The target is the Methylated-DNA-[protein]-cysteine S-methyltransferase DNA binding domain-containing protein.

Target sequence: MTPFQRKVYALLKKVPKGKVTTYGALAKKLKSSPRAVGQALRVNPYAPKVPCHRVVSSDGSIGGFRGKTQGKAVREKIGLLRKEGIKIINGRVEKSSFSF

Starting nanobody, numbered sequentially along the chain: QVQLVESGGGLVQPGRSLRLSCAASGYTLSIAGVAWYRQAPGKQRELVASITWSDYIKYADSVKGRFTISRDNGKNTVYLQMNSLKPEDTAVYYCNVGAEEYWGQGTQVTVSS

Predicted structure:
Amino acid sequence: MTPFQRKVYALLKKVPKGKVTTYGALAKKLKSSPRAVGQALRVNPYAPKVPCHRVVSSDGSIGGFRGKTQGKAVREKIGLLRKEGIKIINGRVEKSSFSF
Amino acid sequence: QVQLVESGGGLVQPGRSLRLSCAASGYTLSIAGVAWYRQAPGKQRELVASITWSDYIKYADSVKGRFTISRDNGKNTVYLQMNSLKPEDTAVYYCNVGAEEYWGQGTQVTVSS
Repeated sequence: MTPFQRKVYALLKKVPKGKVTTYGALAKKLKSSPRAVGQALRVNPYAPKVPCHRVVSSDGSIGGFRGKTQGKAVREKIGLLRKEGIKIINGRVEKSSFSF
Repeated sequence: QVQLVESGGGLVQPGRSLRLSCAASGYTLSIAGVAWYRQAPGKQRELVASITWSDYIKYADSVKGRFTISRDNGKNTVYLQMNSLKPEDTAVYYCNVGAEEYWGQGTQVTVSS
């Protein structure tokens, strides 16, 4: 595990059930890029303790999941987030559901 | 309460196949990192295969091309398909979630002629 991966996972561990964050917010806190954050999350072996499913796109949209931008995979992610109490309206997570 | 149950182990001849299953209760595997480890007598536990929640997959070099990890989220189960088994694959196989957070009890695989 790289030092960068360790920092990403430590921040993401702070996002509780019922809240989300974004690739952009994580990148900003680490002075990095959303792409670099995304790569660290892709290889994360510590899910769900490090809750990768609670990371959404910077505009609040669900974005892609498992290489798909629509269909069953995205519906699975929406379902998981809704089970945790997150409000998703018109494909976007409501502002009140963001931890940072 | 989280429980992981491994199954599918047994005694088989070299060259044969087995499929191991790791079924979870009280834990959602579709959002988890899941790994198969094995431990042979007198050896350290070693990673065999892992799959992240995003379906990023890794294999130990000794099993590449022979073993396949897969996930069935509808059954909350992860599988290890083990083809072309060799005596050196003999071990107790353990399912692990959350990178060592939870472990199953293990299932014995014995490959012997």

Every structure and binding effect described here is computed, not measured.

## Candidate 1: Tyr27Arg

Tyr27Arg, in the binder's CDR1 loop, ranks higher than the starting design and is carried forward. Both side chains pack against target Pro48, while binder Ser54 gains packing against target Arg42 and binder Ala99 loses it against target Pro45. This exchange of contacts does not clearly explain the gain.

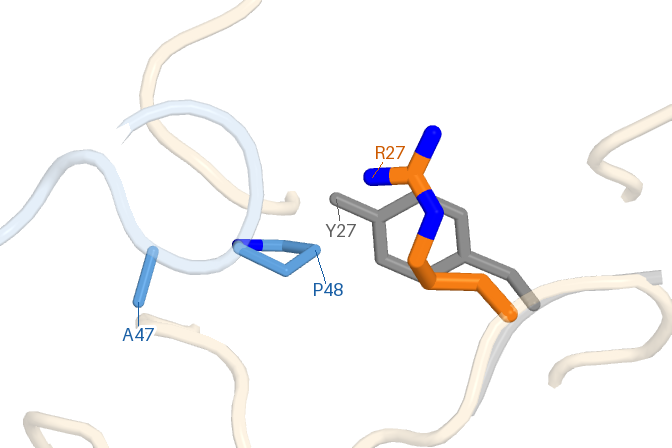
Tyr27Arg, with the old side chain in gray, the new one in orange, and target Ala47 and Pro48 in blue. Dashes in these pictures mark polar contacts in a single prediction; the discussion ignores those that don't recur across predictions.

## Candidate 2: Gly98Asn

With Gly98Asn in CDR3, predicted binding is weaker than for the best design so far. Glycine only grazes the target's Pro45–Ala47 loop, and asparagine extends that marginal contact to Pro48 and Lys49. Although binder Ala99 regains packing against target Pro45, the new amide finds no hydrogen-bond partner on the target, which may explain the cost. Gly98 stays.

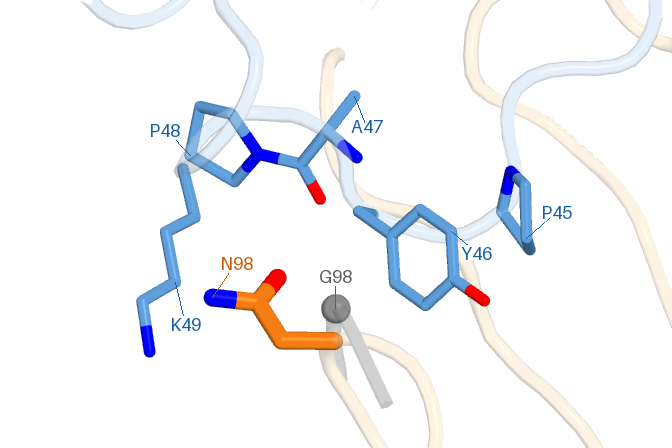
Gly98Asn beside target residues Pro45 to Lys49.

## Candidate 3: Ala32Ile

Ala32Ile, in CDR1, ranks far lower and is dropped. Alanine lightly touches target Ala47 and Pro48, whereas the isoleucine variant cannot be placed reliably on the target. A branched side chain may need more room than this position offers.

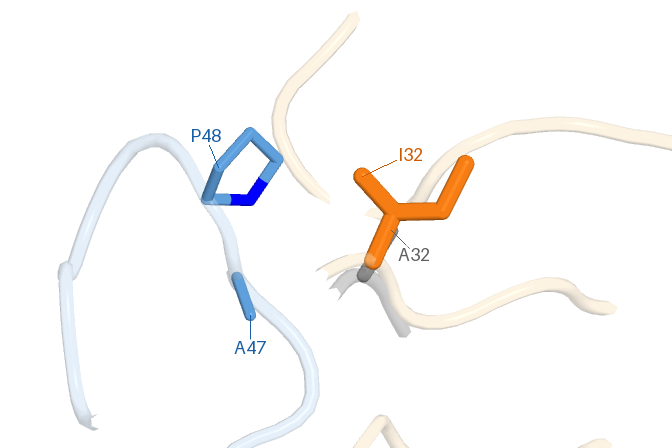
Ala32Ile with target Ala47 and Pro48.

## Candidate 4: Ala32Leu

Ala32Leu is predicted to be highly damaging. Leucine branches farther from the backbone than isoleucine, yet the modelled complex is again uncertain, suggesting that the branch point alone is not the problem.

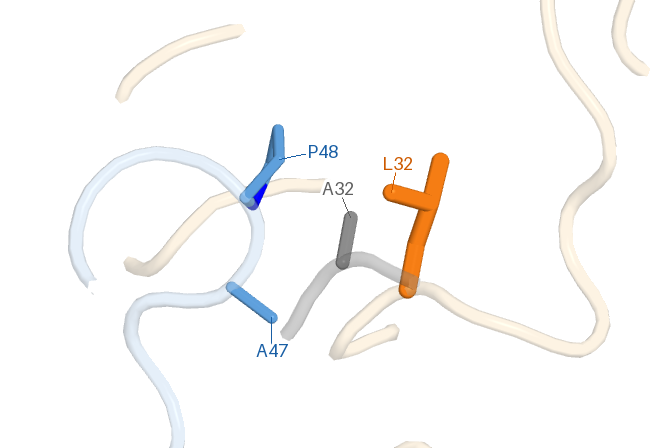
Ala32Leu with target Ala47 and Pro48.

## Candidate 5: Ala32Met

Predicted binding with Ala32Met is much weaker. Even this flexible, unbranched side chain yields no dependable binding geometry. Bulk is the likely common cause across the three replacements, though no reliable contacts confirm it. Ala32 is retained.

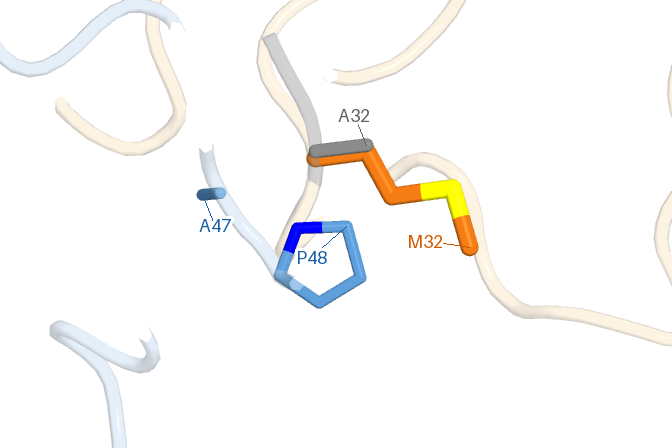
Ala32Met with target Ala47 and Pro48.

## Candidate 6: Ala99Pro

The CDR3 change Ala99Pro ranks far lower and is discarded. Alanine rests against target Tyr46, but with proline the binder's placement is unresolved. Proline restricts the backbone and lacks an amide hydrogen, either of which could matter at a position whose backbone bonds to target Pro45 in the starting design.

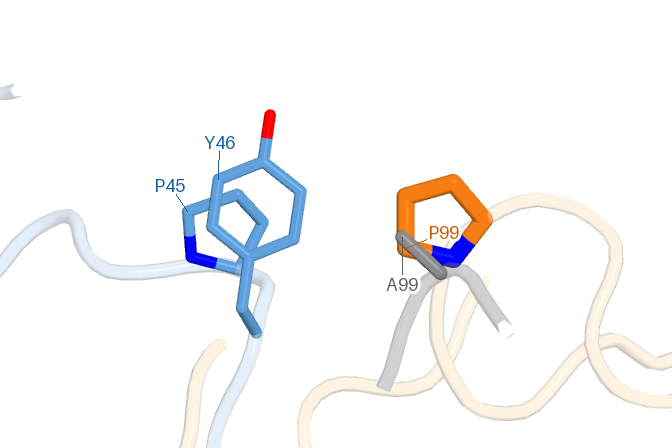
Ala99Pro with target Pro45 and Tyr46.

## Candidate 7: Trp53Phe

Trp53Phe, in CDR2, is predicted to be advantageous and is kept. Phenylalanine preserves the packing against target Cys52, His53 and Phe65 and the backbone hydrogen bond to target Arg66. It gives up tryptophan's packing against target Ala47 and hydrogen bond to the target's Leu41 backbone. Binder Thr52 also loses packing against target Asn44, and binder Ser54 its bond to the target's Arg42 backbone. These losses do not explain the gain, but the smaller ring may fit more comfortably.

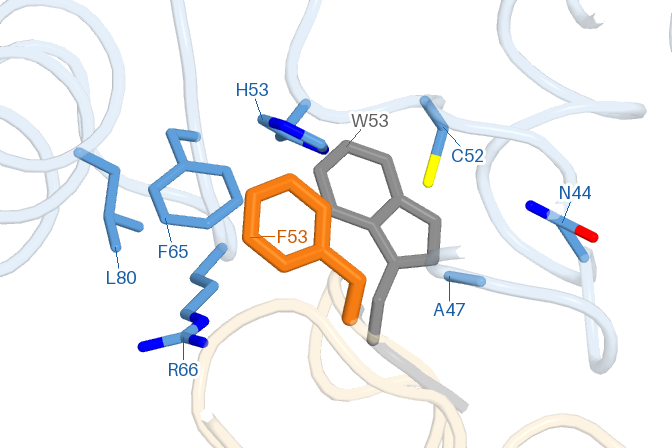
Trp53Phe among target residues including Cys52, His53, Phe65 and Arg66.

## Candidate 8: Gly33Tyr

Gly33Tyr, in CDR1, gives stronger predicted binding and joins the best design so far. The backbone-to-backbone hydrogen bond with target Ala47 persists, and the new ring lies against target Pro45, a generally favorable pairing of an aromatic ring with proline. Binder Ala99 recovers its packing and backbone bond with that proline, and binder Phe53 reaches target Leu80. The benefit may therefore involve all three CDR loops.

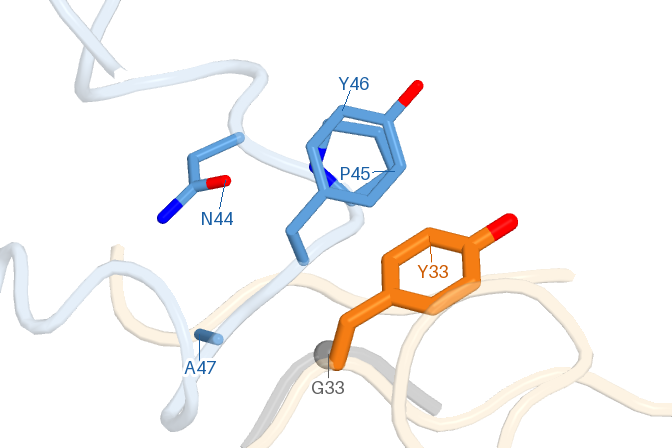
Gly33Tyr beside target residues Asn44 to Ala47.

## Candidate 9: Phe53Trp

The reversion Phe53Trp ranks lower, so Phe53 stays. Tryptophan restores the hydrogen bond to the target's Leu41 backbone but loses packing against target Lys77 and Leu80. Hydrogen bonds also form from binder Ser54 to the target's Arg42 backbone and from binder Asn73 to target Glu76. Ring fit appears to matter more than these added bonds.

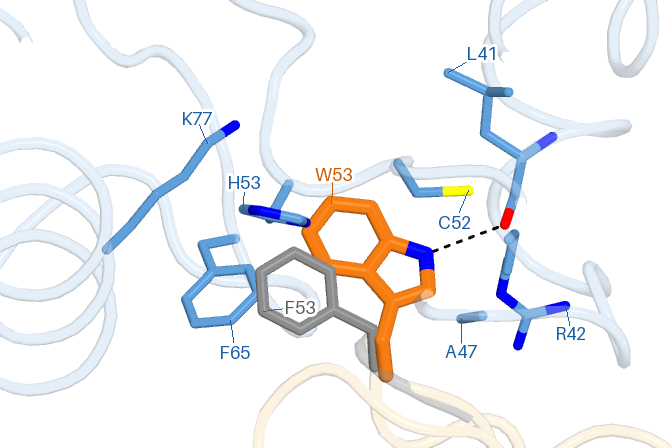
Phe53Trp among target residues including Leu41, His53, Phe65 and Lys77.

## Candidate 10: Phe53Tyr

Phe53Tyr is predicted to be tolerated, ranking about the same, and is not adopted. Tyrosine keeps the contacts with target Cys52, His53, Phe65 and Arg66, and its hydroxyl adds no bond to the target. Packing against target Lys77 and Leu80 disappears without evident cost, so it seems dispensable.

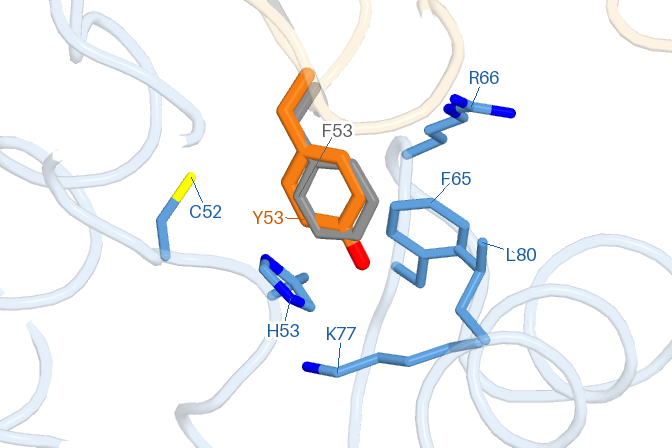
Phe53Tyr with target Cys52, His53, Phe65, Arg66, Lys77 and Leu80.

## Candidate 11: Thr52Pro

With Thr52Pro in CDR2, predicted binding is far weaker, and the change is dropped. Threonine hydrogen-bonds to the backbone of target Arg42 and packs against Val43, whereas proline merely brushes target Arg42 and Asn44. Binder Ser54 picks up a bond to the Arg42 backbone, but this apparently cannot offset the lost contacts and possible loop strain.

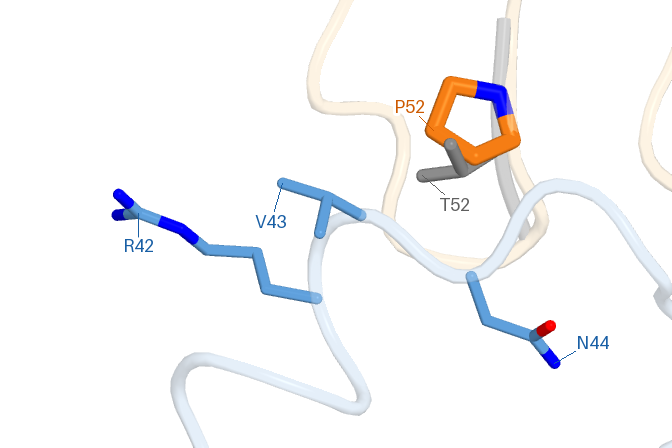
Thr52Pro beside target Arg42, Val43 and Asn44.

## Candidate 12: Phe53Ile

Phe53Ile ranks lower than the best design so far and is set aside. Isoleucine retains the same target partners as tyrosine and likewise loses Lys77 and Leu80, so the contacts alone do not explain the drop. A flat ring may match this surface better than a branched aliphatic group.

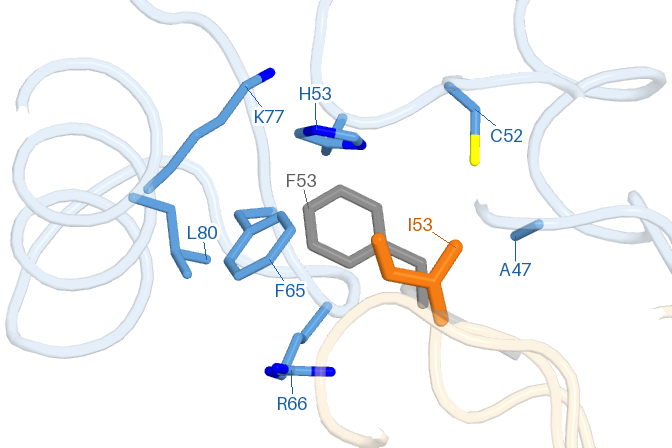
Phe53Ile among target residues including Cys52, His53 and Phe65.

## Candidate 13: Thr52Arg

Thr52Arg is predicted to be damaging and is not kept. Arginine still packs against target Val43, but hydrogen-bonds to that residue's backbone, leaving the target's Arg42 backbone to binder Ser54. A long, charged side chain seems a poor substitute for threonine's short-range hydroxyl bond.

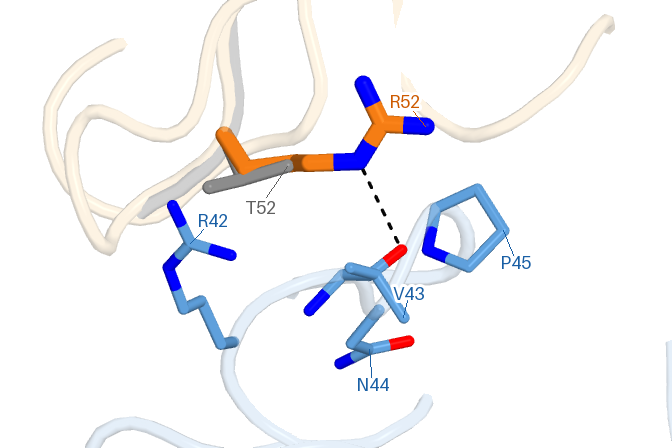
Thr52Arg beside target residues Arg42 to Pro45.

## Candidate 14: Phe53Leu

Predicted binding is weaker with Phe53Leu, and phenylalanine remains. Like isoleucine, leucine keeps the contacts with target Cys52, His53, Phe65 and Arg66 but not Lys77 or Leu80. Taken together, the variants suggest that hydrophobicity is not enough and that a single aromatic ring fits best.

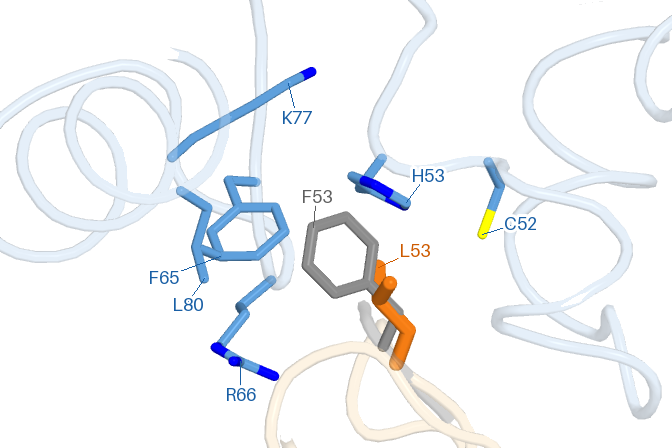
Phe53Leu with target Cys52, His53, Phe65, Arg66, Lys77 and Leu80.

## Candidate 15: Thr52Tyr

The Thr52Tyr candidate ranks lower, leaving Thr52 in place. Tyrosine spreads across target Val43, Asn44 and Pro45, while binder Phe53 loses packing against target Leu80. All three replacements forfeit threonine's hydrogen bond to the target's Arg42 backbone, and the bond that binder Ser54 gains there each time appears not to compensate.

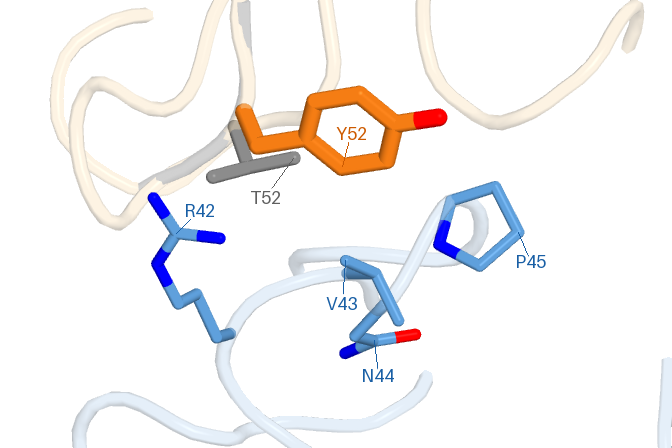
Thr52Tyr beside target residues Arg42 to Pro45.

## Candidate 16: Ser54Phe

Ser54Phe, in CDR2, ranks higher and is carried forward. Serine packs only against target Arg42, whereas phenylalanine also reaches target Leu41, Cys52 and Phe65. Covering this largely nonpolar patch probably accounts for the gain, even though binder Phe53 no longer packs against target Leu80.

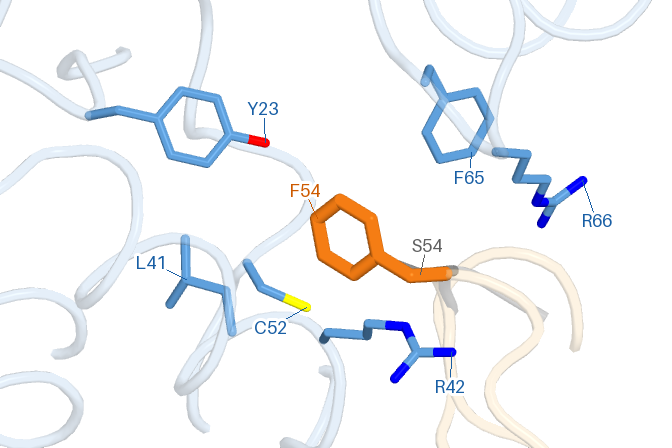
Ser54Phe among target residues including Leu41, Arg42, Cys52 and Phe65.

## Candidate 17: Tyr33Gln

Tyr33Gln, in CDR1, is predicted to be severely damaging, so Tyr33 stays. Glutamine preserves both the packing against target Pro45 and the backbone bond with target Ala47, leaving the large drop unexplained by the contacts. A flexible polar side chain may cover the proline less effectively than an aromatic ring.

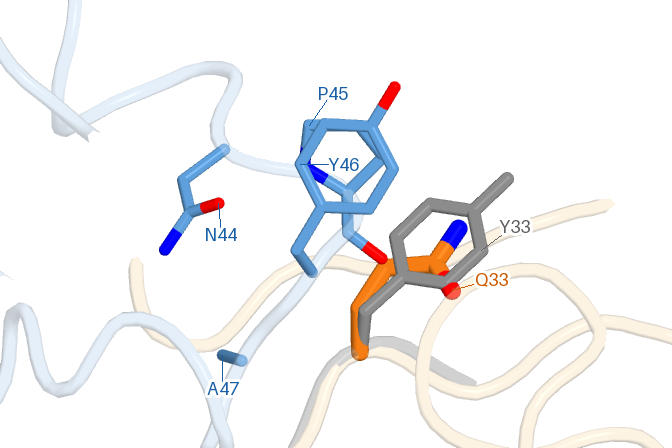
Tyr33Gln beside target residues Asn44 to Ala47.

## Final design

The best design overall is candidate 16, carrying Tyr27Arg/Gly33Tyr/Trp53Phe/Ser54Phe. It ranks far higher than the starting nanobody, and its interface is predicted with confidence.

Final sequence: QVQLVESGGGLVQPGRSLRLSCAASGRTLSIAYVAWYRQAPGKQRELVASITFFDYIKYADSVKGRFTISRDNGKNTVYLQMNSLKPEDTAVYYCNVGAEEYWGQGTQVTVSS

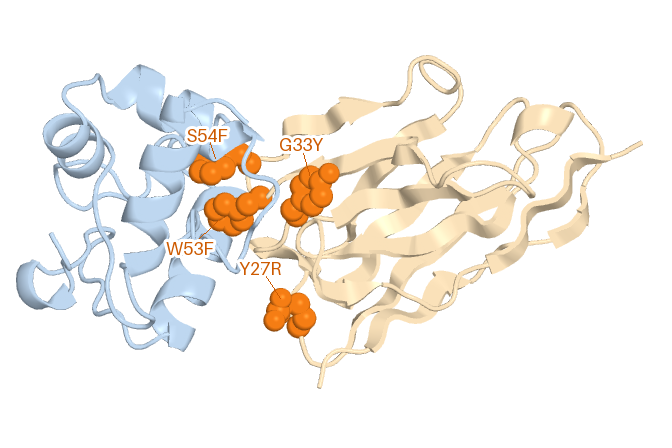
The final complex, with the target in pale blue, the binder in pale orange and the side chains that differ from the start as orange spheres.

## What the predictions favor

The predictions favor aromatic side chains at three binder positions: tyrosine at 33 against target Pro45, phenylalanine or tyrosine at 53 against target Cys52, His53 and Phe65, and phenylalanine at 54 extending that coverage to target Leu41. Threonine is preferred at binder position 52, where it bonds to the target's Arg42 backbone and packs against Val43. Arginine outranks tyrosine at binder position 27, for unclear reasons.

Backbone hydrogen bonds from binder positions 33, 53 and 99 to target Ala47, Arg66 and Pro45, respectively, support the modelled interface. Binder Ile31 and Tyr56 add packing, and binder Asp55 forms a salt bridge with target Arg66, though these three positions are untested.

The predictions disfavor bulk at binder position 32, proline at 52 or 99, arginine or tyrosine at 52, glutamine at 33, asparagine at 98, and tryptophan or branched aliphatic side chains at 53. Overall, they favor well-fitted rings on the target's nonpolar patches, with small residues kept at 32, 52, 98 and 99.